# Designing a nanobody against a Providencia fimbrial protein

The target was a fimbrial protein from Providencia.

Target sequence: MTTKKILRIVLLSYFGLTINHAYSYDVLVNITGAVKASTCDLSSNQTKNINLGDIYLSSTGLGGSVGSTSPKADWSISLKCPSNIPVIFIPKGNSYSGQSSVLALDAVDGVATGVGIETEYSMDKNNWKALTLNVRNEIINSVKSEGDIHIFMRGYYKQINEKVTPGFANASMTIDIVYQ

Starting nanobody, numbered sequentially along the chain: QVQLQESGGGLVQAGGSLRLSCAASGGTSRLRSMAWFRQAPGKAREFAAGIYLGNGRTDYEDSVKGRFTISRDNAKNTMYLQMNSLKPEDTAVYYCAADGSEYNSVLDDEPLYDYWGKGTQVTVSS

Computed backbone of the complex, before any changes:
Amino acid sequence: MTTKKILRIVLLSYFGLTINHAYSYDVLVNITGAVKASTCDLSSNQTKNINLGDIYLSSTGLGGSVGSTSPKADWSISLKCPSNIPVIFIPKGNSYSGQSSVLALDAVDGVATGVGIETEYSMDKNNWKALTLNVRNEIINSVKSEGDIHIFMRGYYKQINEKVTPGFANASMTIDIVYQ
Amino acid sequence: QVQLQESGGGLVQAGGSLRLSCAASGGTSRLRSMAWFRQAPGKAREFAAGIYLGNGRTDYEDSVKGRFTISRDNAKNTMYLQMNSLKPEDTAVYYCAADGSEYNSVLDDEPLYDYWGKGTQVTVSS
């Protein structure tokens, strides 16, 4: 709903001759305006370039066992929000079968195998939850007060197969932010 | 807890140079990245330059690339910003910031920085 309604009042009085002894008028009230959905403004960069670094395979890290991770890299997403709305992320990207939170690496010659990228979020840098790809992730149930909101993020390589081969390890993800 | 102290600000003519310093103390072994942010009068604070303390990689805001150089001296726990070819548009309060996250890959992400100095004024006259 995007229509703005404006209140208008029309008062009509008529005199049949230059002199009249009776007056009457009606008040016409025109109400106009708009009802708009509440959204947040993105106040951080729309594109984030995250470098996870060069990761060397080892028996105690990536290259060890399924579920092993690289060191984590941090970033944030900043929004300016009205109060009383939810904030929901829908991260878009290809996942590995059975690994709904693990983003697949770009399919290029020489790509590493057996790893993908998992992303977590936190509102306080203490309590972290994985983002599930291609579904709604409720980040905030309801914004408590109007203003700036910082959503902390971290990403890392995650081993998904027993064998990991070295190679290029780039990927991209688009995060749709919705407020319903 | 980590404390940051800036120095080296002042008044300089356009085209001149300044070198800012940020001395870090208190628990500095946990720091992973440091940065300079600046706030011009009436504007939001913005990233100027950052450095990863482990590998020395740097990043710069486009308007300062080629003019500003960030560096550090690990023995002194001090970060520097060499500012050359200064312009009136560089006039701002310059803040030192530091982050202790395990690995911060995005140097320009202001909300990640947990520790902040009080700032030092840089004024560039025409």

Nothing here was measured; all structures and binding effects were computational predictions.

## CDR3 and the target strand around Trp75

The binder with S105N, D108Q, D109Y and L112S was predicted to underperform the starting design by a wide margin, and was dropped. It could not be placed reliably on the target. Originally, binder Asp109 formed a salt bridge with target Lys48 and hydrogen-bonded to Ser76, while binder Leu112 lay against target Asp74, Trp75 and Phe152. Binder Ser105 and Asp108 contributed little contact. Losing the charge at 109 or the hydrophobic bulk at 112 could have explained the result.

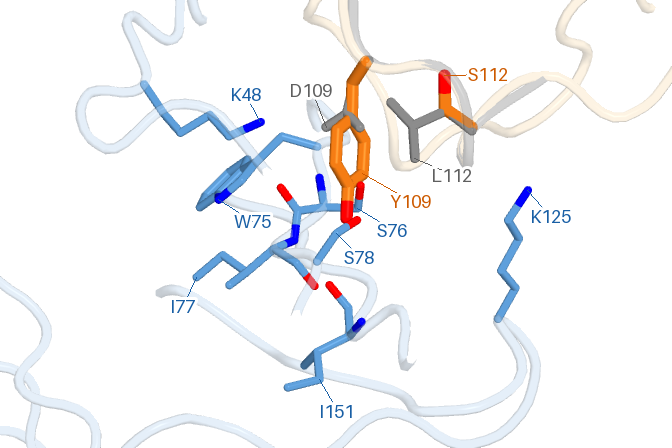
D109Y and L112S, laid onto the earlier design's pose near target Lys48, Trp75, Ser76 and Lys125, with old side chains gray, new ones orange and target residues blue. Each close-up shows one of several predicted models, with close polar atoms joined by dashes; the text goes by what most predictions agree on, which may be fewer bonds.

Predicted binding after V106L improved, and this variant became the running best. Binder Val106 had touched only target Trp75. Leucine, one carbon longer, also reached target Ile50, and its backbone hydrogen-bonded to that of target Asp74. The extra reach probably let it bridge the hydrophobic side chains of loop and strand.

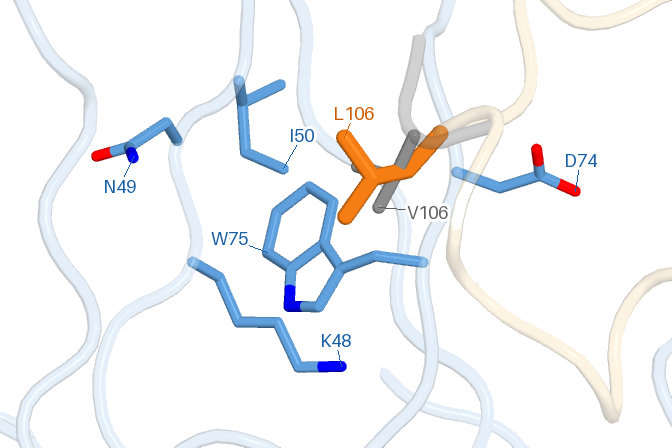
V106L beside target Ile50, Asp74 and Trp75.

For R32K, S33I, E102D and N104G together, the computed verdict on binding was favorable, and all four were carried forward. Binder positions 32 and 33, in CDR1, and 102 had no lasting target contact before or after. Binder Asn104 had rested on target Ala73, whereas glycine only grazed Ile50, Asn51 and Ala73. The gains appeared nearby: binder Asp99 formed a salt bridge with target Lys125, and binder Ser101 hydrogen-bonded to target Asp74. The loop may have settled differently, though no single change could be credited.

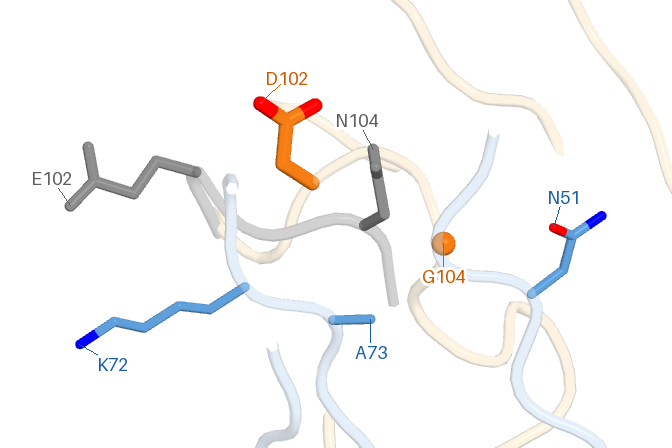
N104G and E102D near target Asn51, Lys72 and Ala73.

Our model estimated that G104L diminished binding, so Gly104 stayed. Leucine made firmer contact with target Ala73, but its neighbors shifted. Binder Ser105 traded its hydrogen bond to the backbone of target Asp74 for one to the side chain, and binder Leu106 lost contact with target Lys48. Glycine allows backbone angles that other residues resist, which this loop may have needed.

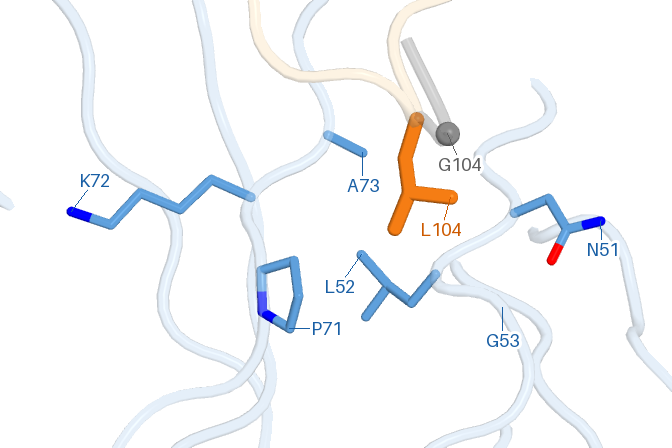
G104L near target Asn51, Lys72 and Ala73, with the old binder laid onto the new pose.

## Around target Lys125, Ile50 and His150

In this model, D99N with L112R appeared to leave the binder far worse at binding, and both were discarded. No dependable pose emerged. Asparagine removed the charge that binder Asp99 had paired with target Lys125. Binder Leu112 had lain against target Asp74 and Trp75, its backbone hydrogen-bonded to Lys125, so arginine brought a positive charge near that same lysine. Either change could have been costly.

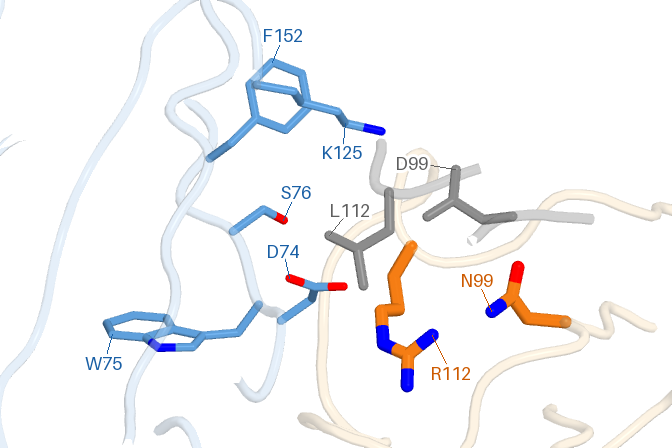
L112R and D99N near target Asp74, Trp75 and Lys125.

With L106Y, binding dropped sharply, per the model, and Leu106 was retained. Tyrosine still touched target Lys48 and Trp75 and picked up Asn49, but lost Ile50 and the backbone hydrogen bond with Asp74. The rigid ring was probably too large to let the backbones approach.

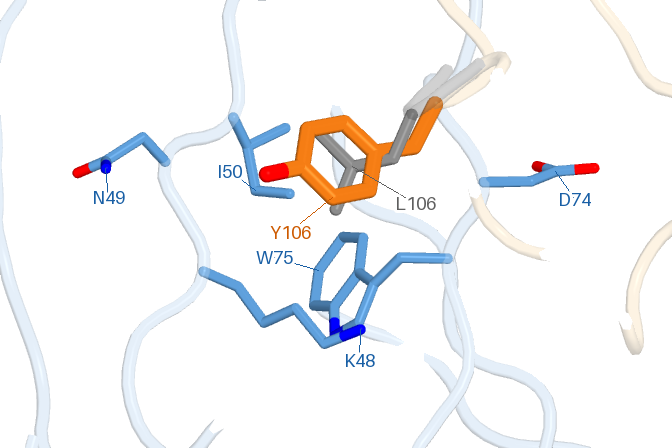
L106Y among target Lys48, Asn49, Ile50, Asp74 and Trp75.

The binder with Y103F, S105A, P111L and L112F was predicted to fall far short of the running best, and was set aside. Its position on the target was uncertain. Previously, binder Tyr103 had touched target Gly53, binder Ser105 had hydrogen-bonded to the backbone of target Asp74, and binder Pro111 had rested on target His150. The changes removed hydroxyls and enlarged binder Leu112, beside target Trp75, but their effects could not be separated.

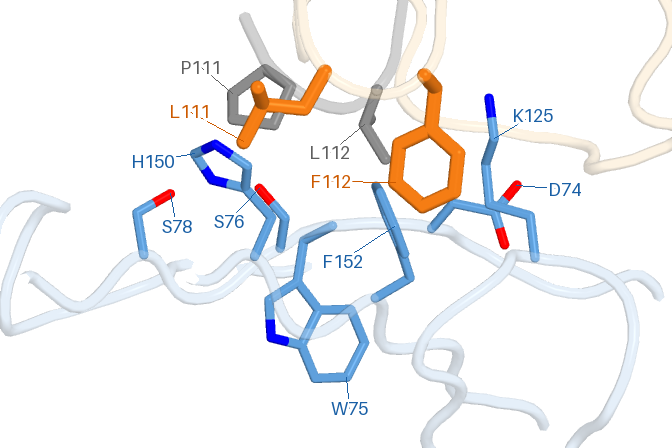
L112F and P111L near target Trp75, Lys125, His150 and Phe152.

Modelled binding after L106V deteriorated, so leucine again remained. Valine kept the backbone hydrogen bond with target Asp74 but lost the contacts with Lys48, Ile50 and Trp75. This suggested that leucine's advantage lay in its side chain, with valine too short and tyrosine too bulky.

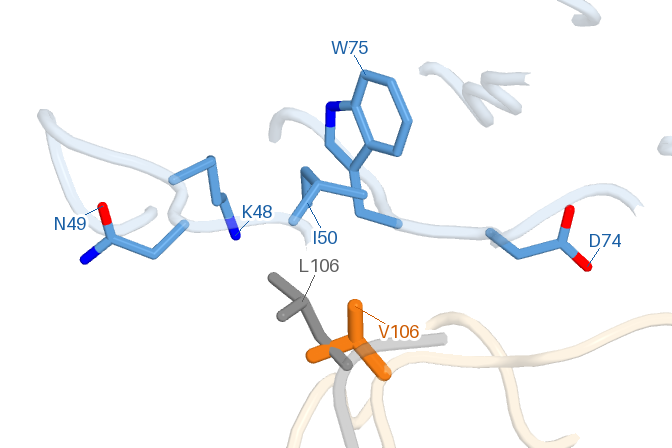
L106V near target Lys48, Ile50, Asp74 and Trp75.

## The loop facing target Ala73 and Asp74

For G104Q, the predicted verdict on binding was unfavorable, and glycine was kept. Glutamine reached target Pro71, Lys72 and Ala73, and binder Tyr103 gained contact with target Asp74. However, binder Ser101 and Ser105 no longer fitted closely against Asp74, and Ser105 lost its hydrogen bond to that residue's backbone. As with leucine, a side chain at 104 seemed to gain local contact at its neighbors' expense.

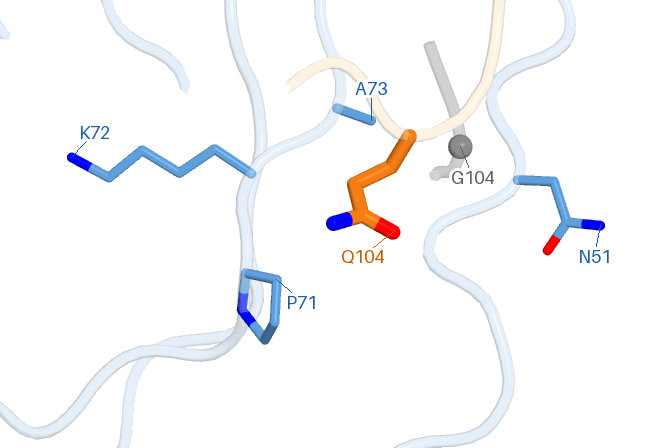
G104Q beside target Pro71, Lys72 and Ala73.

Our model estimated that S101D with S105G weakened binding, and neither was adopted. Binder Ser101 had hydrogen-bonded to target Asp74, whereas aspartate placed a like charge beside it. Glycine at 105 lost serine's hydrogen bond and only brushed the strand. Binder Gly104 gained a backbone hydrogen bond with target Asp74, but binder Leu106 lost target Lys48. Charge repulsion was a plausible cause, though it was not tested alone.

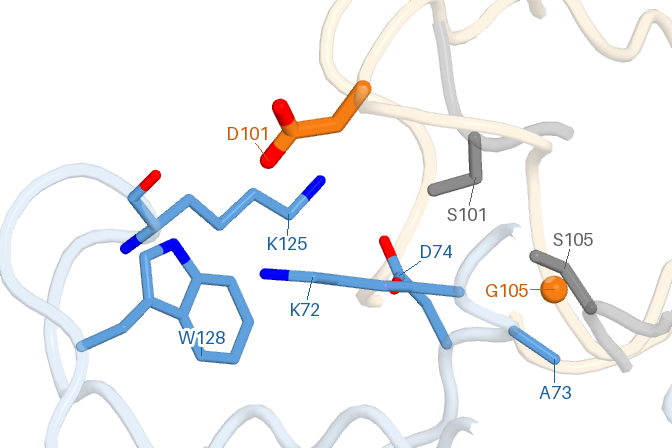
S101D and S105G near target Lys72, Ala73 and Asp74.

In this model, S105Y appeared to make the binder much worse at binding, so Ser105 stayed. The variant had no trustworthy pose. Serine had sat close enough to hydrogen-bond to the backbone of target Asp74, and there was probably no room for an aromatic ring.

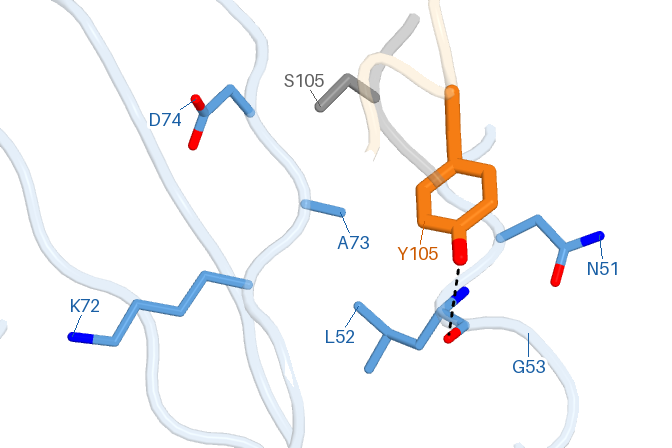
S105Y near target Asn51, Lys72, Ala73 and Asp74.

## Target His150, Ser76 and Asp74

With P111L alone, binding rose, per the model, giving a new running best. Binder Pro111 had touched only target His150. Leucine added Ser76, and its backbone hydrogen-bonded to target Lys125. Binder Asp102 also reached target Pro71. In exchange, binder Asp99 and Asp109 lost their salt bridges, and Asp109 lost contact with target Trp75. The new contacts apparently outweighed these losses. The same change had appeared in a discarded group, showing how little a group reveals about each member.

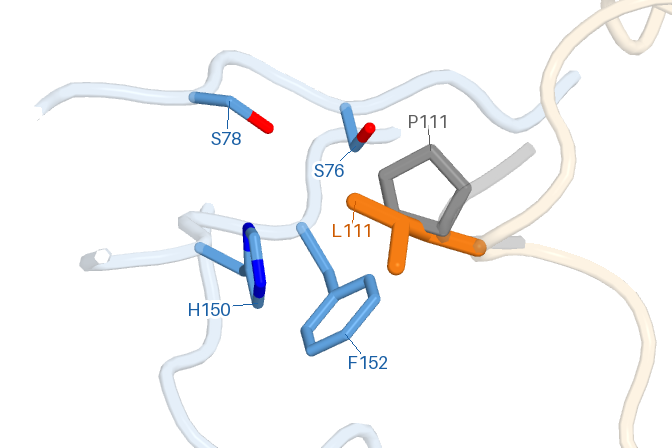
P111L near target Ser76, His150 and Phe152.

The binder with S101A was predicted to trail the running best badly, and was not kept. No reliable pose was found. Alanine lacked the hydroxyl through which binder Ser101 had hydrogen-bonded to target Asp74, suggesting that this version of the loop depended on that bond.

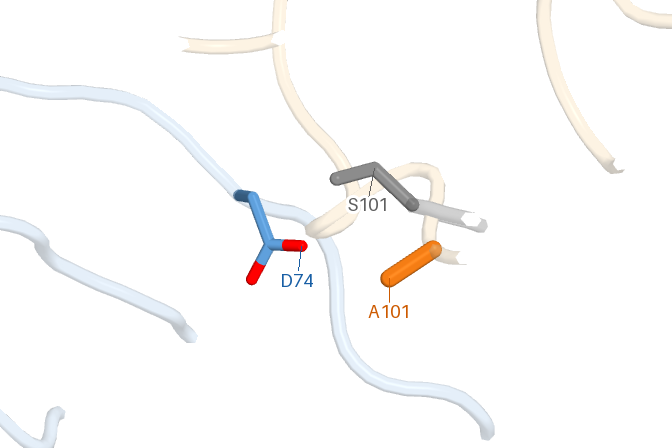
S101A beside target Asp74, with the variant laid onto the earlier design's pose.

Computed binding after S101A, Y103P, S105A and L111P improved, and this variant became the running best. Both alanines gave up hydrogen bonds to target Asp74 and made only faint contact. Proline at 103 lost tyrosine's contacts with target Leu52 and Gly53, merely grazing Lys72, and the restored Pro111 touched only target His150. Meanwhile, binder Asp99 regained its salt bridge with target Lys125. Binder Asp102 moved from target Pro71 to Lys72 and hydrogen-bonded through its backbone to Asp74.

S101A, so damaging alone in the predictions, was therefore tolerated here. The prolines may have favored a loop shape in which the backbone at 102 took over from the serines, but no variant isolated that effect.

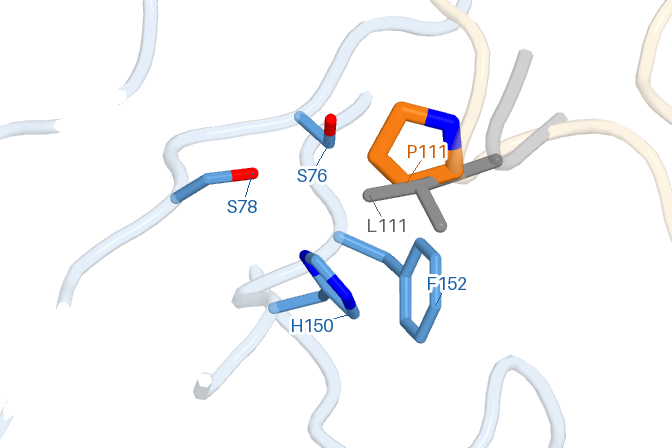
L111P near target Ser76, His150 and Phe152.

## Polar contacts from target Lys48 to Ser76

For D109F, the modelled verdict on binding was strongly unfavorable, and Asp109 was retained. The variant could not be positioned with confidence. Aspartate had paired with target Lys48, lain against Trp75 and hydrogen-bonded to both the backbone and side chain of Ser76. Phenylalanine could offer neither the charge nor the hydrogen bonding, consistent with the earlier variant carrying tyrosine here.

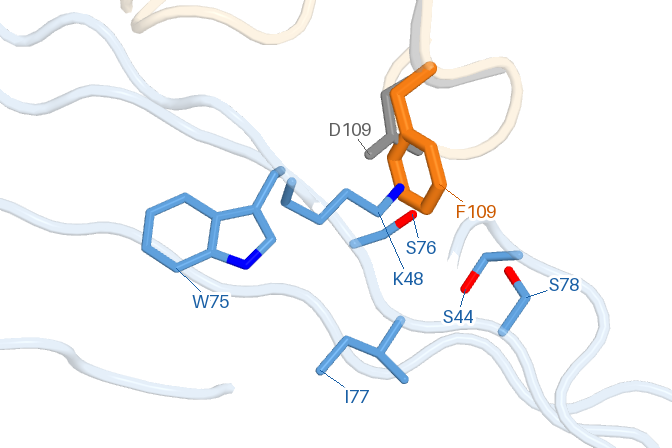
D109F near target Lys48, Trp75 and Ser76, with the variant laid onto the earlier design's pose.

Our model estimated that A105S greatly diminished binding, so alanine stayed. Serine pressed more closely on target Asp74 but did not recover its former hydrogen bond, and binder Asp102 lost its contacts with target Lys72 and Asp74, including the backbone hydrogen bond. A hydroxyl that had suited the earlier loop apparently disturbed the rearranged one.

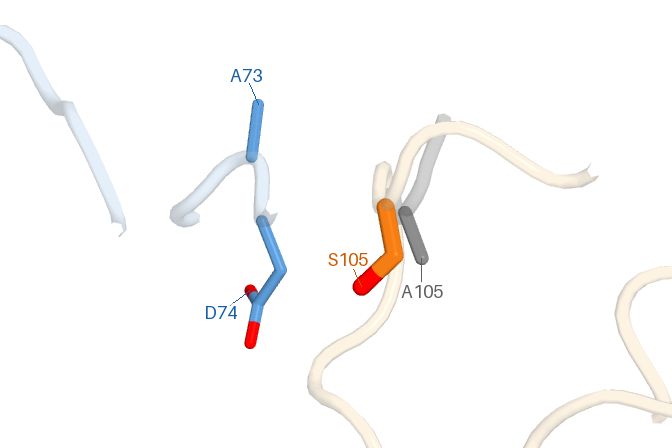
A105S beside target Ala73 and Asp74.

In this model, Y52A with D102H appeared to leave the binder better at binding, and both were kept. Binder position 52, in CDR2, made no lasting target contact either way. Binder Asp102 had held a negative charge close to target Asp74. Histidine removed that repulsion, preserved the existing contacts and added a side-chain hydrogen bond to Asp74. Binder Ala101 also settled against target Asp74 and binder Leu106 against target Lys48, although binder Gly104 lost a backbone hydrogen bond with target Lys72. Histidine offered the likelier explanation, but an indirect effect of Y52A could not be excluded.

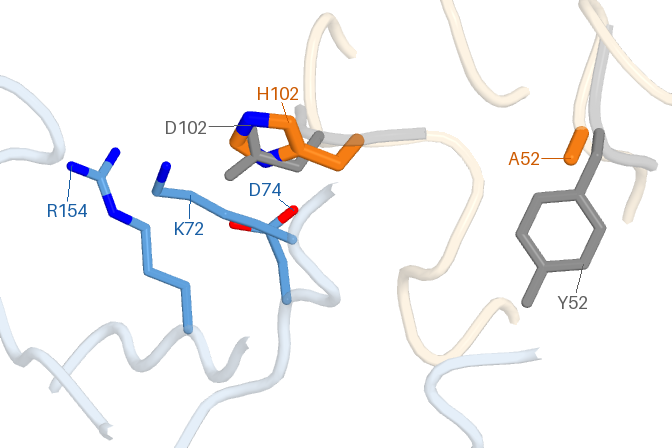
D102H and Y52A, with target Lys72, Asp74 and Arg154.

## The interface as a whole

That variant was the overall best, predicted to bind far better than the start and with a confidently modelled interface. It carried R32K, S33I, Y52A, S101A, E102H, Y103P, N104G, S105A and V106L.

Final sequence: QVQLQESGGGLVQAGGSLRLSCAASGGTSRLKIMAWFRQAPGKAREFAAGIALGNGRTDYEDSVKGRFTISRDNAKNTMYLQMNSLKPEDTAVYYCAADGAHPGALLDDEPLYDYWGKGTQVTVSS

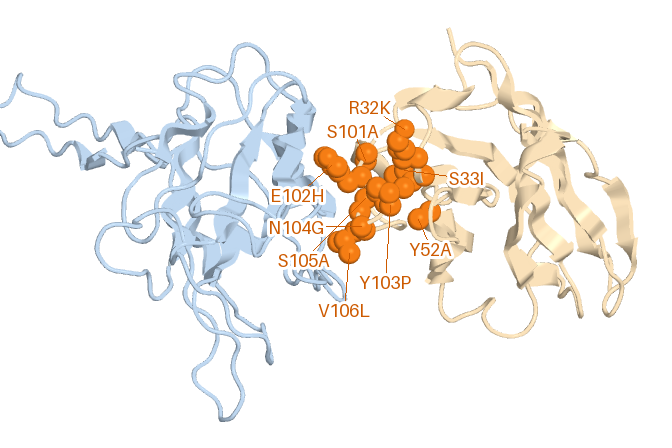
The whole final complex, with the target pale blue, the binder pale orange and side chains that differ from the start as orange spheres.

The predictions favored a CDR3 lying along the target strand from Asp74 to Ser76. Binder position 106 called for leucine, spanning target Lys48, Ile50 and Trp75. Binder Asp109 supplied a carboxylate for target Lys48 and Ser76, while binder Asp99 and Asp114 paired with target Lys125. Binder Leu112 lay against target Trp75, and every variant replacing it fared poorly, though always alongside other changes. Proline or leucine at binder 111 could cover target His150.

Near target Asp74, the predictions favored a hydrogen-bonding partner, ultimately binder His102, together with glycine at 104 and small residues at 101 and 105. Whether serine or alanine suited those positions depended on the rest of the loop, with alanine at both in the best design, alongside Pro103. The predictions argued against negative charge beside target Asp74, positive charge near target Lys125, bulky side chains at binder 104 and 105, and aromatic rings at binder 106 and 109.